Student: The target is an HK97 gp10 family phage protein from Streptosporangiaceae.

Target sequence: MADIELDGSGLLDIVKALDGAERQAANRAYEVVEKHAKELRNEWRDNARDTARRHGRHYPKAITAEQIPAKDAVEWEVGPEEMREQGGMGRGFEYGGPRQPPHLDGARATVKVEPGFIAALDEIARDLL

Starting binder: MLTKEELEKKVKKVVNAMADSAVFTIADPAVSKAQEAQEEKLEKIFERMLEKLLKKLDKALKQ

Here is the predicted structure of the unmutated complex.
């Protein structure tokens, strides 16, 4: 049985199980999201290395994964960071412009890493309680 | 004294703790369609989780 038992012995046990599940849900989801953010960054960088020719040779390293301040949440941001070298060129590399076709490095990375992310969160949802 | 409503609120806190830890933003909004599709899948996971946990709570309270 993968569930934490809710039907044990009384109301106090139910409350304790729910409080414990709340902490486990937050902690396990945090680990999954951090892993996913880094996998997305790495895949996006790999795609960019394949598509950013000599003119964009610094762009892959501008793609970062960072936890950012958020109200009542743990939020991660992944993508090109403007303060890094060539980080401001991300829209042109991703969606193209007058002089280049769209590369879709980030979109392709997102689609590729998503199944593992969704599966990991679904596992937590099934295993708690 | 805890009511059934207060226990259901604690169940919702479990689901919300997971959802609040799964907040994810792609820094370039131009990838928005892929992000929207992912968010829809997450929402369904959380909805199923809530339904499951409320059913488990109902069973526990009937014993």
């Amino acid at each position: 049985m993968a569930d934490i038992e809710l039907d044990g012995s009384g109301l106090l046990d139910i409350v304790k199980a729910l409080d414990g599940a709340e902490r486990q849900a937050a902690n396990r989801a945090y680990e999954v999201v951090e892993k996913h953010a880094k996998e997305l960054r790495n895949e996006w960088r790999d795609n960019a290395r394949d598509t950013a020719r000599r003119h964009g040779r610094h762009y892959p390293k501008a793609i970062t994964a960072e936890q950012i301040p958020a109200k009542d949440a743990v939020e991660w941001e992944v993508g090109p960071e403007e303060m890094r070298e060539q980080g401001g060129m991300g829209r042109g590399f991703e969606y193209g412009g007058p002089r280049q076709p769209p590369h879709l490095d980030g979109a392709r990375a997102t689609v590729k890493v998503e199944p593992g992310f969704i599966a990991a969160l679904d596992e937590i949802a099934r295993d708690l309680l | 004294m805890l009511t059934k409503e207060e226990l259901e609120k604690k169940v919702k806190k479990v689901v919300n703790a997971m959802a609040d830890s799964a907040v994810f933003t792609i820094a370039d909004p131009a990838v928005s369609k892929a992000q929207e599709a992912q968010e829809e899948k997450l929402e369904k996971i959380f909805e199923r989780m809530l339904e499951k946990l409320l059913k488990k709570l109902d069973k526990a309270l009937k014993q």

Tutor: All structures and binding effects here are computed, and would need experiments to confirm them.

Student: What does the binder substitution T25I do?

Tutor: It is predicted to leave binding about the same. Isoleucine trades threonine's hydrogen bond to target E75 for packing against E75 and E77, while the strand keeps its backbone bonds to target W76 and V78. The starting design stays.

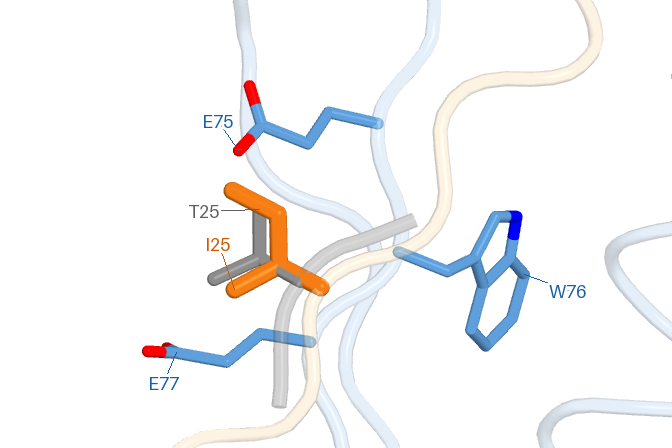
T25I, with the old side chain gray, the new one orange, and target E75, W76 and E77 blue. These views use one predicted model apiece and draw its polar contacts as dashes; the text follows the consensus of the predictions, so the two can differ.

Student: What about D28E with Q38K?

Tutor: This mutant is predicted to impair binding greatly. Binder loop residue 28 only grazes the target either way, while lysine at 38, in the second helix, keeps glutamine's contact with target F117 but loses E114. Neither substitution can be blamed alone.

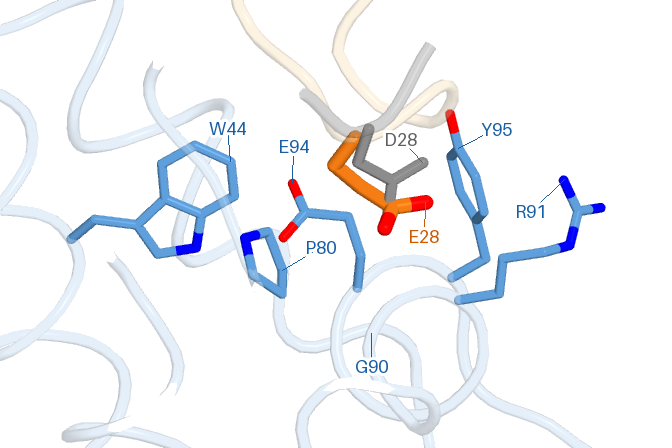
D28E near target P80, R91 and Y95.

Student: And K52R?

Tutor: It is predicted to improve binding, giving the best design so far. In the second helix, lysine hydrogen-bonds to the backbone of target R126; arginine also reaches those of A125, L128 and L129. Its broad guanidinium group probably suits the exposed carbonyls where the target's helix ends.

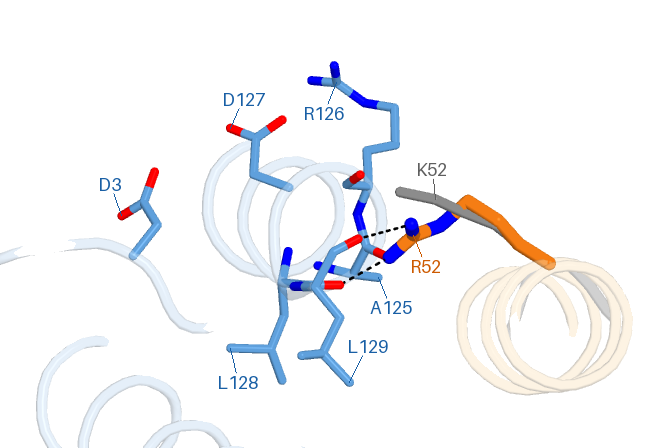
K52R beside target A125, R126, L128 and L129.

Student: What if T25I and Q38M are added to that?

Tutor: The pair is predicted to improve binding, and both join K52R in the best design so far. Binder I25 again rests on target E75 and E77. Methionine, like glutamine, touches target E114 and F117, but being nonpolar may suit the aromatic ring better. T25I's earlier neutrality points toward Q38M, though no mutant isolates it.

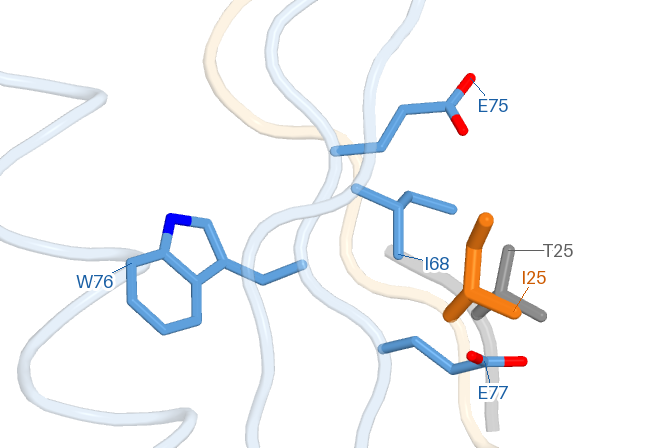
T25I with target I68, E75, W76 and E77.

Student: How do M18F and S21H fare?

Tutor: Predicted binding hardly changes, so neither is kept. In the first helix, phenylalanine retains methionine's contacts and adds target A29, while histidine loses serine's contact with A29 and its hydrogen bond to the target's A26 backbone.

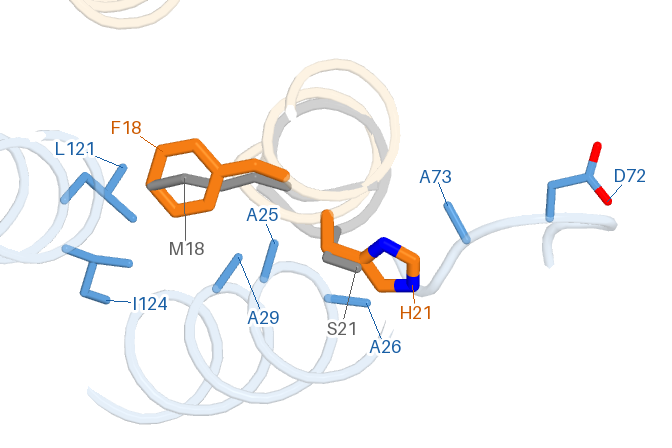
M18F and S21H among target A26, A29, L121 and I124.

Student: And K41R with K56E?

Tutor: Together they are predicted to impair binding severely. In the second helix, arginine preserves the salt bridge to target E114 but loses I118. Glutamate gives up lysine's contacts with target L6 and L129, and cannot donate its hydrogen bond to the L129 backbone. Either loss may matter.

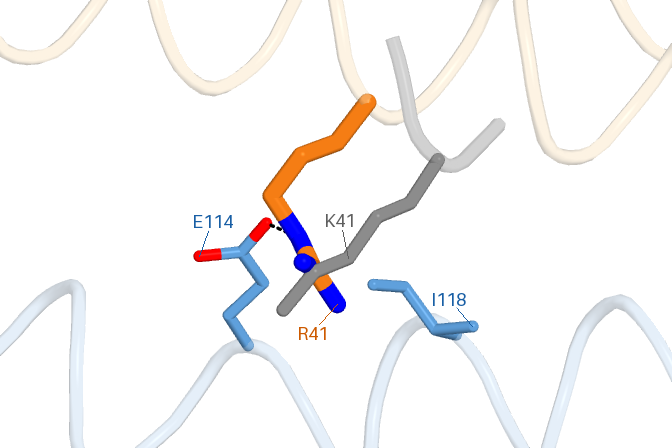
K41R beside target E114 and I118.

Student: What happens with A30E and A34D?

Tutor: They are predicted to impair binding sharply. Binder A30 nestles against target W44 and G106 and bonds through its backbone to Y95, while binder A34 touches target T110. Those contacts vanish, and glutamate's new salt bridge to target R91 apparently cannot compensate.

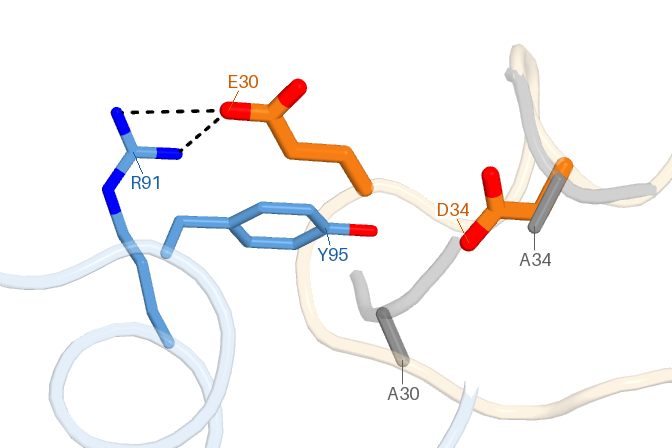
A30E and A34D near target R91 and Y95, with the old binder overlaid on the new pose.

Student: What about M18F alone?

Tutor: Binding is predicted to stay similar, so methionine remains. Both side chains contact target A25, L121, I124 and A125, suggesting this patch accepts either large hydrophobic residue.

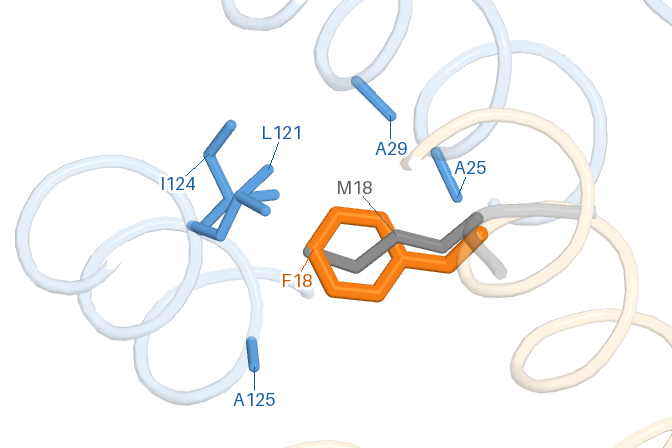
M18F among target A25, A29, L121, I124 and A125.

Student: And I25T with P29D?

Tutor: This mutant is predicted to impair binding greatly, and its position on the target is uncertain. Binder P29 ordinarily lies against target P80, G90 and Y95. Since earlier designs accommodate threonine at 25, replacing the rigid loop proline is the likelier cause, though unproven.

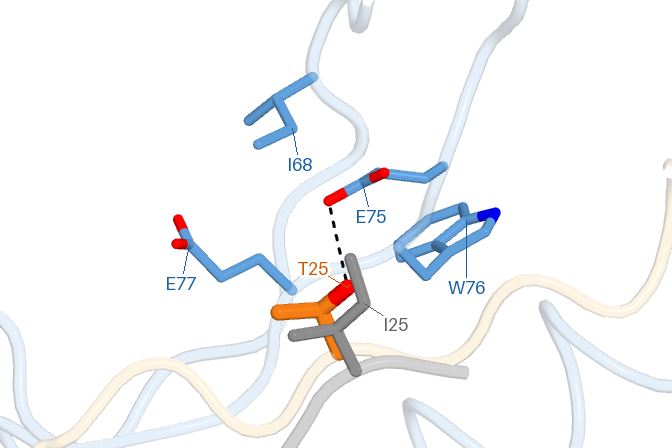
I25T with target E75, W76 and E77.

Student: What does I25V do?

Tutor: It is predicted to make little difference to binding, and isoleucine stays. Valine, also β-branched, preserves the packing on target E75 and E77 and the backbone pairing, which probably matters more than side-chain size.

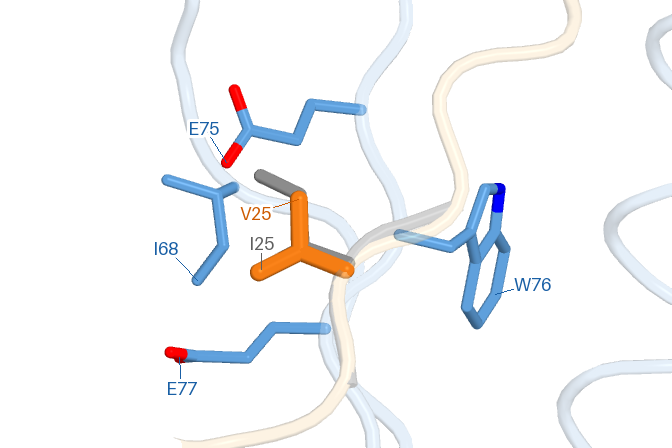
I25V with target E75, W76 and E77.

Student: And A22I?

Tutor: It is predicted to impair binding severely. The alanine, just before the binder's strand, touches target L121. A branched side chain may crowd this turn, but there is no reliable bound structure to show that.

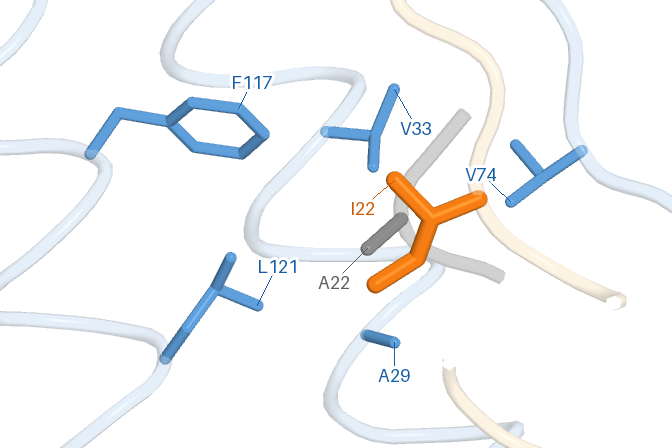
A22I among target V33, V74, F117 and L121.

Student: How about K13H with A17Y?

Tutor: The pair is predicted to impair binding strongly. Binder position 13 remains peripheral, while tyrosine exchanges alanine's contact with target E22 for A26, D72, A73 and V74. The first helix loses contacts with target L11, L18 and L121, suggesting a shift that could involve either substitution.

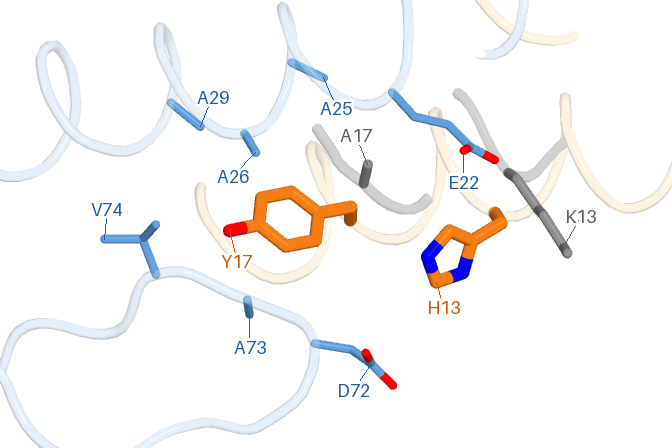
A17Y and K13H near target E22, A26, D72 and V74.

Student: What about L7P?

Tutor: It is predicted to impair binding greatly. Proline touches target V15 instead of L11, and binder V14 loses target L18. Lacking a backbone NH, proline may distort the first helix.

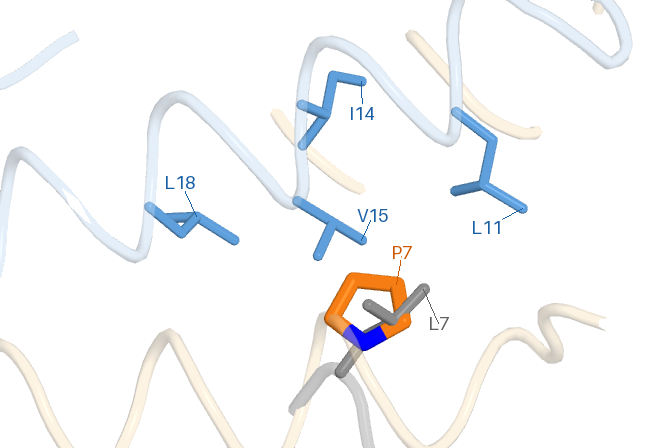
L7P beside target L11, V15 and L18.

Student: And K13Y?

Tutor: This substitution is predicted to impair binding heavily, leaving no dependable model of the complex. The original lysine only brushes target E22, so its contacts don't explain the result.

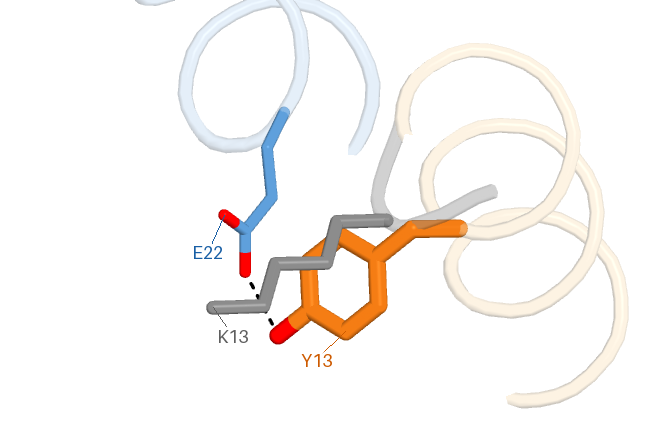
K13Y near target E22.

Student: What do M18Q and R52M do together?

Tutor: They are predicted to impair binding sharply. Glutamine bonds to the target's L121 backbone but loses packing on A25, L121 and A125. Methionine touches target A125 and R126 without arginine's hydrogen bonds. Both plausibly mismatch their sites: polar against a hydrophobic patch, nonpolar against carbonyls.

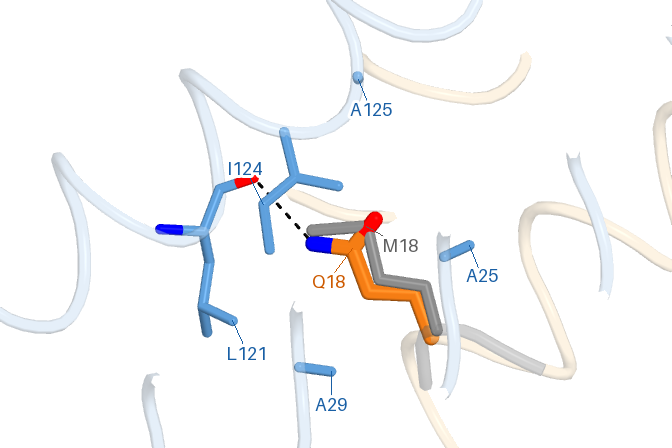
M18Q among target A25, L121, I124 and A125.

Student: How does A22W fare?

Tutor: It is predicted to impair binding, though less than A22I. Tryptophan reaches target F117 instead of L121, and the backbone bond to target V74 passes from binder D20 to W22. Extra bulk seems to force a rearrangement.

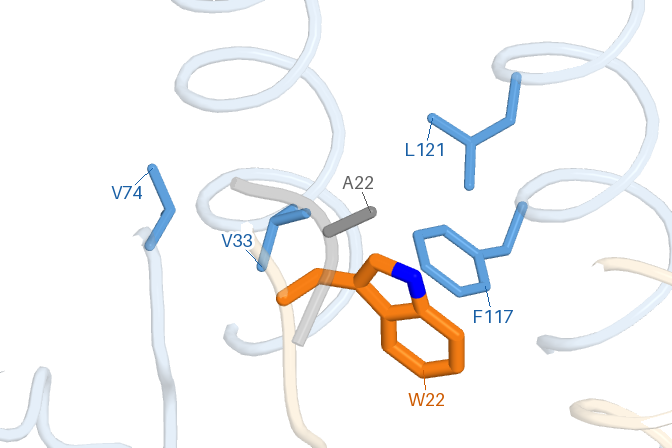
A22W among target V74, F117 and L121.

Student: And R52Y?

Tutor: It is predicted to impair binding severely. Tyrosine only skims target A125, and arginine's hydrogen bonds disappear, supporting the idea that this helix end favors a long, positive donor.

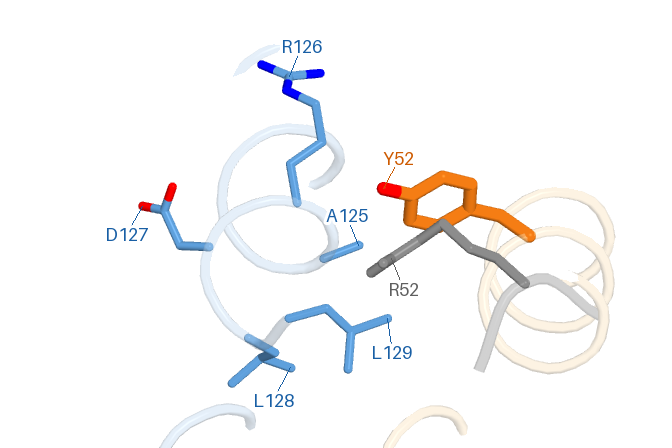
R52Y beside target A125, R126, L128 and L129.

Student: What about K10Y?

Tutor: This mutant is predicted to impair binding greatly. Tyrosine still touches target L18 and adds a hydrogen bond to its backbone, but forfeits lysine's salt bridge to target D19. That charge pair may help anchor the first helix.

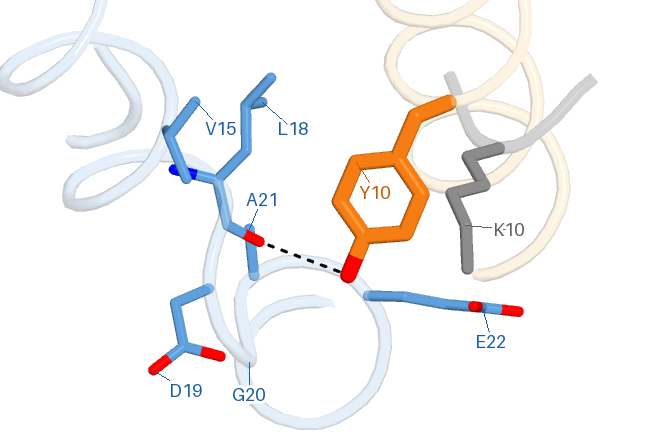
K10Y near target L18 and D19.

Student: And A27F with M38F?

Tutor: The combination is predicted to impair binding strongly. Binder F27 keeps the backbone bond to target V78 but loses alanine's contact with E77, while binder F38 adds target I118. Binder V23 loses its backbone bond to target W76, so either ring may disturb the strand pairing.

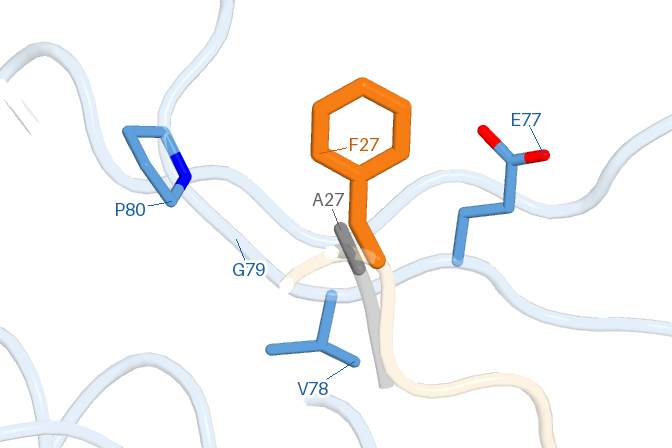
A27F beside target E77, V78, G79 and P80.

Student: Which design is best overall?

Tutor: The one carrying T25I, Q38M and K52R, which is predicted to improve binding over the start and has a confidently modelled interface.

Final binder: MLTKEELEKKVKKVVNAMADSAVFIIADPAVSKAQEAMEEKLEKIFERMLERLLKKLDKALKQ

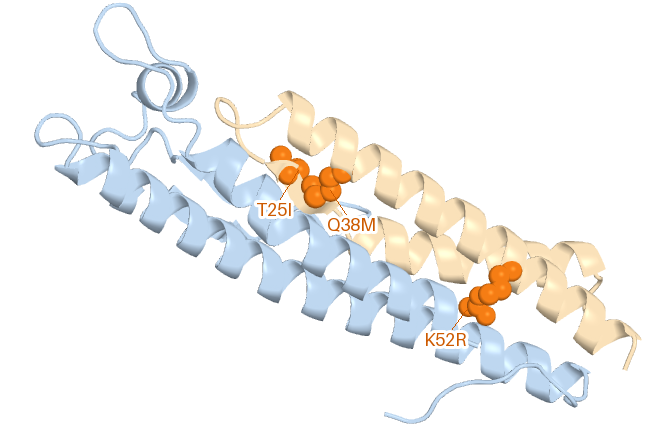
The final complex, with the target pale blue, the binder pale orange and the substituted side chains as orange spheres.

Student: What does this target want from a binder?

Tutor: The predictions favor a binder strand paired with target W76 and V78, with F24 and I26 supplying hydrophobic packing and a β-branched residue at binder position 25. In the first helix, they favor leucine at 7 against target L11, lysine at 10 opposite target D19, and methionine or phenylalanine at 18. In the second, they favor arginine at 52 for the target's terminal backbone and, less certainly, methionine at 38 against target F117 and lysines at 41 and 56.

They argue against enlarging binder A22, proline at 7, and tyrosine at 10, 13 or 52. Paired substitutions also suggest, more tentatively, keeping binder P29 and avoiding large or acidic replacements for the alanines at 17, 27, 30 and 34.